Fitting a small helical binder to a VOC family protein

The starting design is a 78-residue minibinder that lays two helices across the strands of a VOC family protein from Actinomycetes. Structures and binding effects here come from a prediction model, so they are presumably sensible guesses, but none has been measured.

The target sequence: MTSALHPKLLVSDADAAIDFYAKTLGATPTIRVADDHGVVNHAELTLGTAVLALAQSVEEWGWHDPASLGGSPVLVTANVSDPDATADRMVQLGGELVIPVEDRPYGKRQGRVRDPFGHLWVISGDLREGAAHPS

The starting binder: GFDPDDPEDRRKARALQRRLIAGIGRHLRENPVTDAVLARLRDFMHEMAGEFPAMNVAEIDRSLDVLFAEHDARQAAQ

Structure prediction before any mutation:
């Protein structure tokens, strides 16, 4: 058995989040478990071999979204093929660029985006074509 | 709300269990899925049973067995 993690992000509007992550990360929605009032208690998308889970916040259960907390205690790294395009799509769809996407001295091209639900993303990919690799 | 010895918490947990199973059923009727996704749905319900200990794991598994068999039958008929 290989160790693995899959985060479950809490959001105020899970259907909007499913659509946002599908469009921005290219993640494939796979599971949507909602009650008869439309509250999504569990949803999943896949991105490569990774699972991204999410659900609508439920105060009674201690499940709070970042807006209710005044911020997010978590940074999630998304390793993507085109960090510029990914960050641009996130901003176009309502996210906020926190740190510009740039080639970093440690050999990655990275930026940081806050999504419309308040979750913080490190958008990470390979250096631009032709960039020197650090040694 | 997580005390399995509190009758109200127990009642809420069992009601939640039924609603989640119904939601899984709706998802499977609308979406053909892979065996990997079926396994994820079972894991999800087991995780919920861990969060809400008054949930009945044996009943969950029986309910899922029925839903998964129905899903497989629908897929085989296509």

The binder's first helix runs along the target's Thr30 to Asp35 stretch and reaches Asn41. Its second helix covers the target's Ile31, Val33, His42 and Glu44, while binder residues Phe2, Leu16, Met48 and Phe52 gather around the target's Trp61. Each round makes swaps in the template, meaning the best binder so far, and is judged against it.

What happens with p.Phe44Leu and p.Phe52Leu, which replace rings resting on the target's Val33 and His42 and on its Trp61, respectively? The calculation strongly disfavors the pair and finds no reliable way to seat the binder. Losing aromatic surface may be responsible, though neither swap can be singled out.

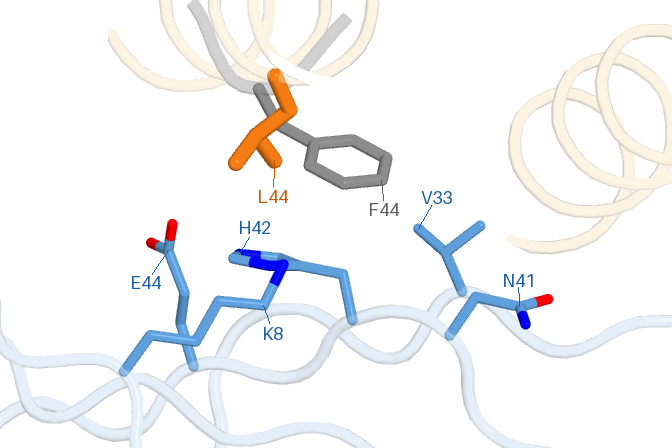
The p.Phe44Leu swap near target Val33, Asn41 and His42, with the old side chain gray, the new one orange and target residues blue. Here and below, any dashes link polar atoms that lie close in one sampled model; the discussion ignores those that don't recur across predictions.

How about p.Leu20Met with p.Phe44Trp, where the leucine touches the target's Asn41 and the phenylalanine its Val33 and His42? This pair is favored and becomes the template. Met20 adds contact with the target's Trp61, although binder Met48 loses it. Trp44 keeps the old partners, reaches Asn41 and hydrogen bonds to His42. An indole offers both a broad face and an NH donor, which plausibly helps, but the credit belongs to the pair.

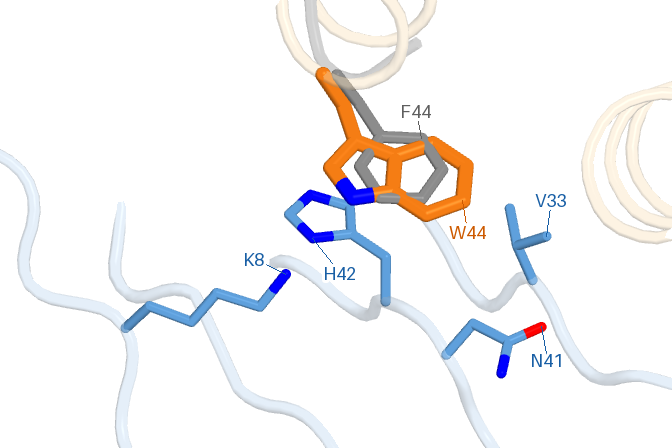
The p.Phe44Trp swap beside target Val33, Asn41 and His42.

Does p.Leu16Ile matter, given that the leucine lies against the target's Trp61? The calculation is essentially indifferent, so the template keeps leucine. Isoleucine touches the same ring, while binder Arg40 loses its packing against the target's Glu44. Similarly sized aliphatic side chains seem to serve equally well here.

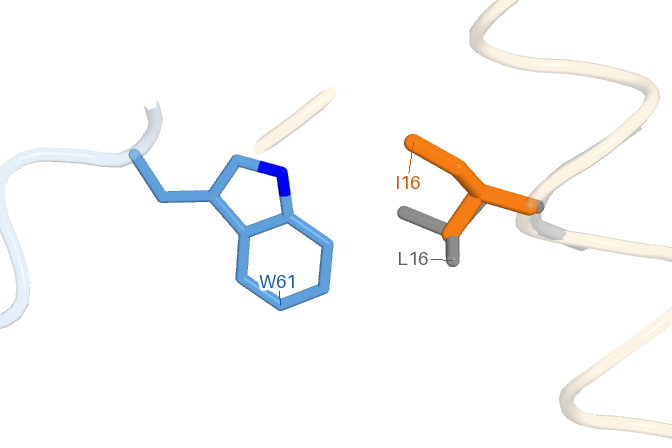
The p.Leu16Ile swap next to target Trp61.

What about p.Arg26His and p.Glu47Ser? In the template, the arginine hydrogen bonds to the target's Ala34 backbone and forms a salt bridge with Asp36, while the glutamate has no lasting partner on the target. The combination is disfavored. Neither new residue holds a contact, and the likelier cause is that histidine, shorter and mostly neutral, cannot replace arginine's reach and charge.

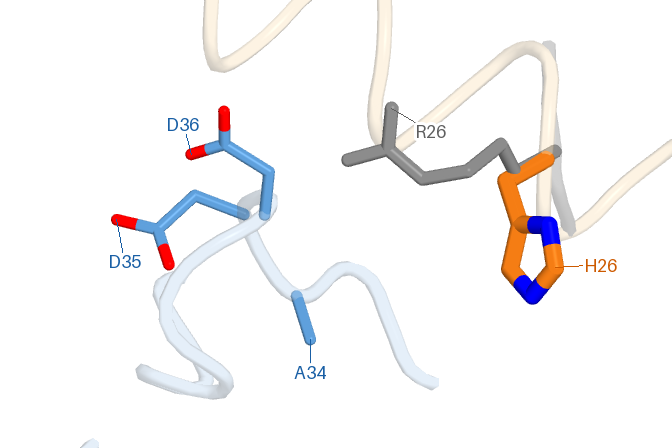
The p.Arg26His swap near target Ala34, Asp35 and Asp36.

How do p.Gly1Asn, at a terminus with no regular target contact, and p.Leu16Phe, against the target's Trp61, fare together? The calculation disfavors them. Asn1 stays unengaged and Phe16 reaches the target's Asn41 as well as Trp61, but binder Met20 loses Trp61 and Met48 loses Trp63. The larger ring may displace its neighbors.

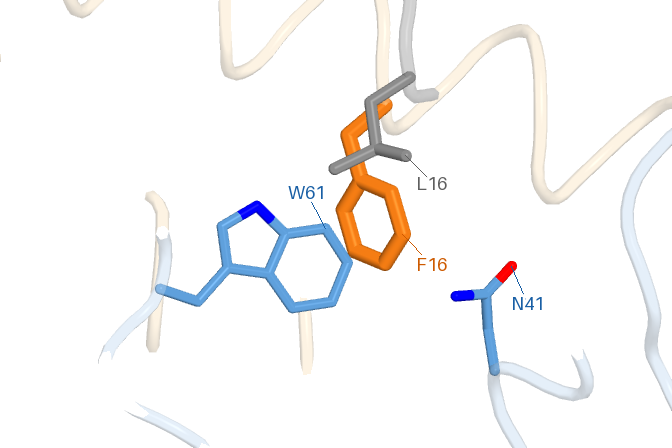
The p.Leu16Phe swap with target Asn41 and Trp61.

What does p.Leu41Phe do where the leucine sits on the target's Ile31? It is strongly disfavored. The ring touches both Ile31 and Val33, yet binder His27 stops packing against the target's Arg32. Extra bulk probably shifts how the helices sit on this strand, so an added contact need not mean a better fit.

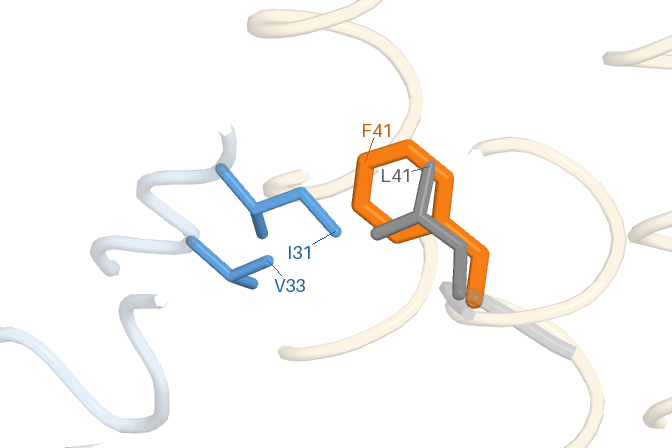
The p.Leu41Phe swap over target Ile31 and Val33.

And p.Arg19Gln with p.Glu51Ile? By now the arginine has no persistent target contact, and the glutamate only grazes the target's Trp61 and Trp63. Favored by the calculation, both swaps enter the template. Gln19 lies against the target's Asp35 and hydrogen bonds to Asn41, while Ile51 packs against Trp63, although binder Met20 lets go of Trp61. Matching amide to amide and hydrocarbon to aromatic ring could each contribute.

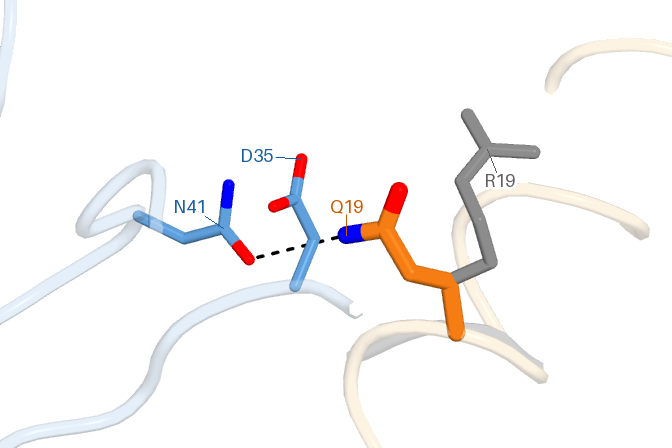
The p.Arg19Gln swap beside target Asp35 and Asn41.

What follows from p.Leu16Met, at the target's Trp61, plus p.Arg26Ser, at the residue bonded to its Ala34 and Asp36? The result is disfavored. Methionine still meets Trp61, but serine makes no sustained contact. As with histidine, the missing salt bridge and backbone bond are the natural suspects.

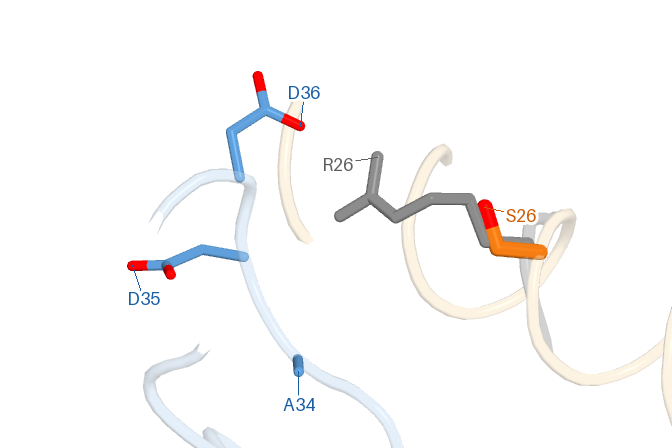
The p.Arg26Ser swap near target Ala34, Asp35 and Asp36.

How does the binder take p.Arg40Tyr and p.Phe52Tyr? The arginine packs against the target's Glu44 and forms a salt bridge with it, and the phenylalanine touches Trp61. The calculation comes down heavily against this pair, yielding no dependable binding arrangement. Removing the charge partner of Glu44 may be the cause, but this round cannot separate that from the added hydroxyl at position 52.

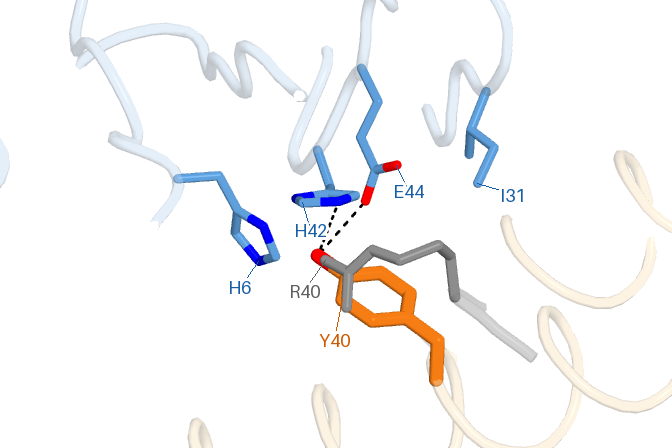
The p.Arg40Tyr swap with target His6, Ile31, His42 and Glu44.

What of p.Ile24Leu and p.Arg26Leu, changing the residue on the target's Val33 and the one holding Ala34 and Asp36? They are disfavored by a wide margin. Leu24 keeps Val33, but Leu26 finds no stable partner. Binder Gln19 and Met20 also lose their links to the target's Asn41, and Trp44 loses its hydrogen bond to His42. The lost arginine, the altered branching at position 24, or both may unsettle the wider interface.

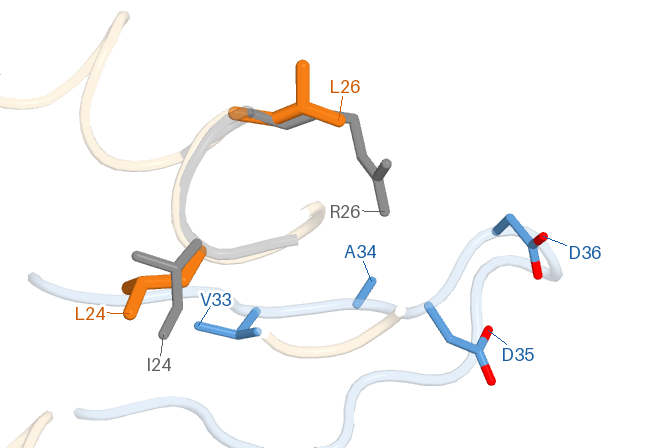
The p.Ile24Leu and p.Arg26Leu swaps along target Val33 to Asp36.

What happens under p.Trp44His alone, where tryptophan spans the target's Val33, Asn41 and His42 and hydrogen bonds to the last? The calculation strongly disfavors it. Histidine merely packs against His42, while binder Gln19 loses its bond to Asn41 and His27 its packing against Arg32. A small, polar ring apparently cannot cover this patch.

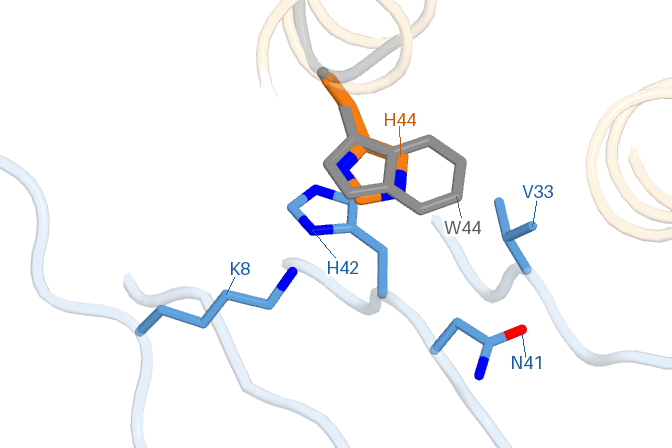
The p.Trp44His swap near target Val33, Asn41 and His42.

How does p.Arg40Tyr behave by itself, replacing the partner of the target's Glu44? It is heavily disfavored, with no trustworthy placement of the binder. This swap is thus enough for a large setback without any change at position 52, which suggests that the salt bridge anchors the second helix.

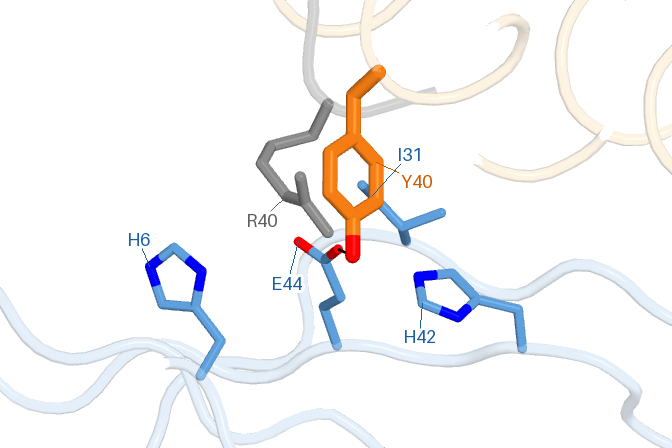
The p.Arg40Tyr swap among target His6, Ile31, His42 and Glu44.

What about p.Ile24Tyr with p.Arg40Trp, putting rings where the template meets the target's Val33 and Glu44? The calculation strongly disfavors them and cannot settle on a convincing complex. Tryptophan, like tyrosine, offers Glu44 no positive charge, though crowding at position 24 could also contribute.

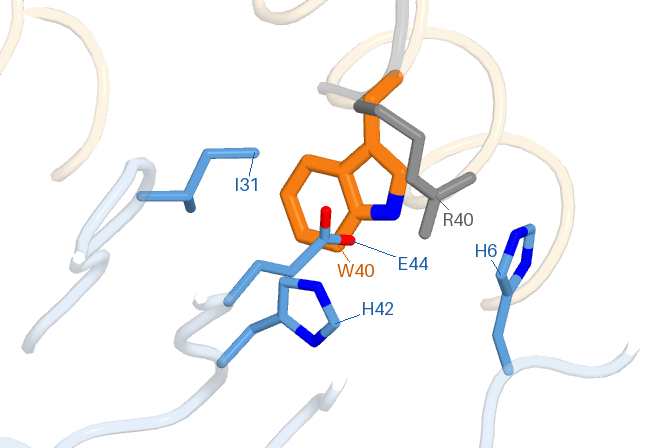
The p.Arg40Trp swap, with the variant overlaid on the template's pose, near target His6, Ile31, His42 and Glu44.

How do p.Leu16Phe and p.Leu41Phe work together, replacing leucines on the target's Trp61 and Ile31? The pair is sharply disfavored. The rings keep those partners and add the target's Asn41 and Val33, respectively, but binder Gln19 loses Asp35 and Asn41, and His27 no longer packs against Arg32. This fits the earlier large penalty for Phe41 alone.

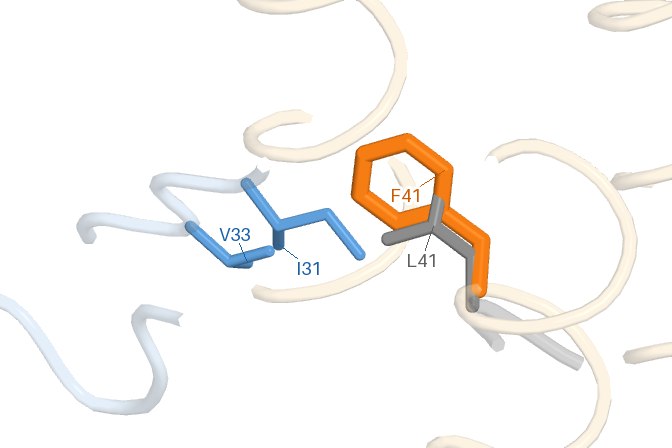
The p.Leu41Phe swap against target Ile31 and Val33.

What comes of p.His27Gln and p.Trp44Tyr? The histidine hydrogen bonds to the target's backbone at Thr30 and Arg32 and packs against Ile31 and Arg32, while the tryptophan covers Val33, Asn41 and His42. This variant is strongly disfavored. Gln27 preserves the backbone bonds and Ile31 contact but gives up packing on Arg32. Tyr44 retains only packing on His42, and binder Gln19 loses its bond to Asn41. Reduced coverage at either site could be to blame.

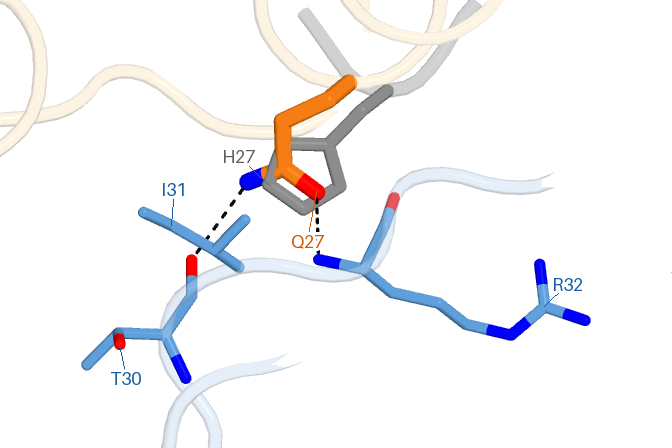
The p.His27Gln swap beside target Thr30, Ile31 and Arg32.

What is the effect of p.Gly23Ala and p.Ile51Val, where glycine just brushes the target's Val33 and Ala34 and isoleucine rests on Trp63? The calculation disfavors them greatly. Ala23 remains in faint contact, Val51 only skims Trp63, and binder Met20 loses the target's Asn41. Valine may be too short, or the new methyl at position 23 may hold the helix away, but these modest contact changes hardly explain so large a drop.

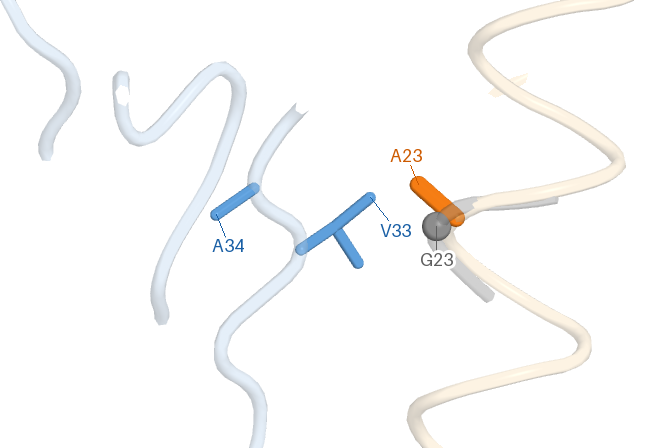
The p.Gly23Ala swap near target Val33 and Ala34.

What does p.His27Phe bring, given histidine's bonds to the target's Thr30 and Arg32 backbone and its packing against Ile31 and Arg32? The swap is favored by the calculation and joins the template. Phenylalanine forfeits the hydrogen bonds but keeps both packing partners. Together with the glutamine variant, this suggests that covering the strand with a ring matters more here than bonding to it.

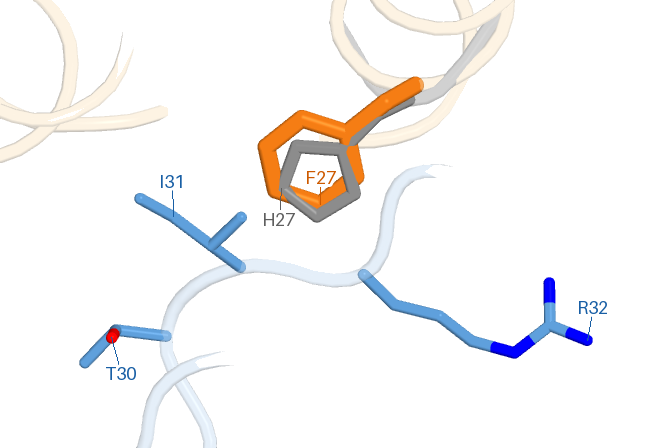
The p.His27Phe swap over target Thr30, Ile31 and Arg32.

How does p.Trp44Leu fare in place of the ring that covers the target's Val33 and Asn41 and bonds to His42? It is disfavored, so tryptophan stays. Leucine touches only His42. Binder Arg26 and Arg40 gain packing on the target's Asp36 and Ile31, respectively, but Met48 loses Trp61 and Trp63. Hydrophobicity alone seems unable to replace the indole's breadth and hydrogen bond.

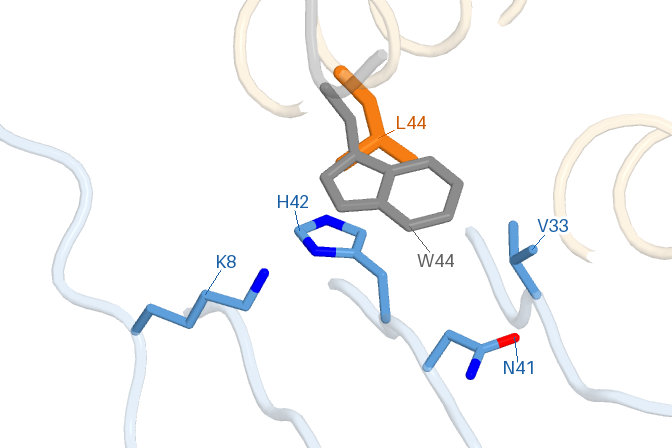
The p.Trp44Leu swap beside target Val33, Asn41 and His42.

The best design overall carries p.Arg19Gln, p.Leu20Met, p.His27Phe, p.Phe44Trp and p.Glu51Ile. The calculation favors it far above the start and models its interface with confidence.

Its sequence: GFDPDDPEDRRKARALQRQMIAGIGRFLRENPVTDAVLARLRDWMHEMAGIFPAMNVAEIDRSLDVLFAEHDARQAAQ

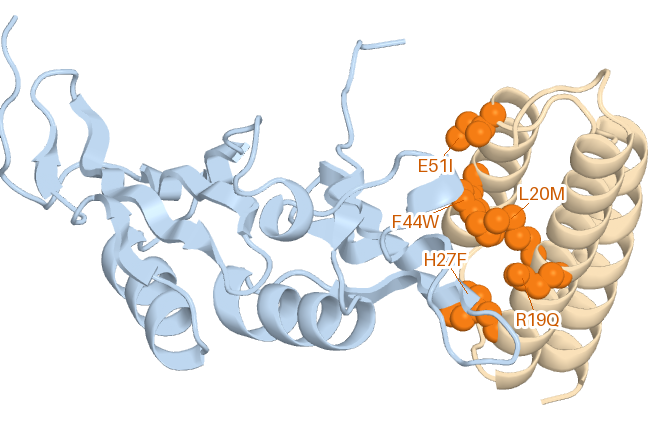
The complete final complex, with the target pale blue, the binder pale orange and side chains changed from the start shown as orange spheres.

For this target, the predictions favor a closely fitted, largely hydrophobic core flanked by positive charges. On the binder, that means Trp44 spanning the target's Val33, Asn41 and His42, Phe27 covering Ile31 and Arg32, and aliphatic Ile24, Val37 and Leu41 against Val33 and Ile31. Binder Arg40 pairs with the target's Glu44, and Arg26 with Asp36 and the Ala34 backbone, though Arg26 is only ever replaced alongside another swap.

Around the target's Trp61 and Trp63, the predictions favor nonpolar cover from binder Phe2, leucine or isoleucine at 16, Met48, Ile51 and Phe52. Binder Gln19 and Met20 engage the target's Asn41, each adopted as half of a pair. The clearest predicted things to avoid are a smaller side chain at binder position 44, an aromatic in place of Arg40 and phenylalanine at 41. Removing Arg26, putting a ring at 16, or combining alanine at 23 with valine at 51 also looks unfavorable.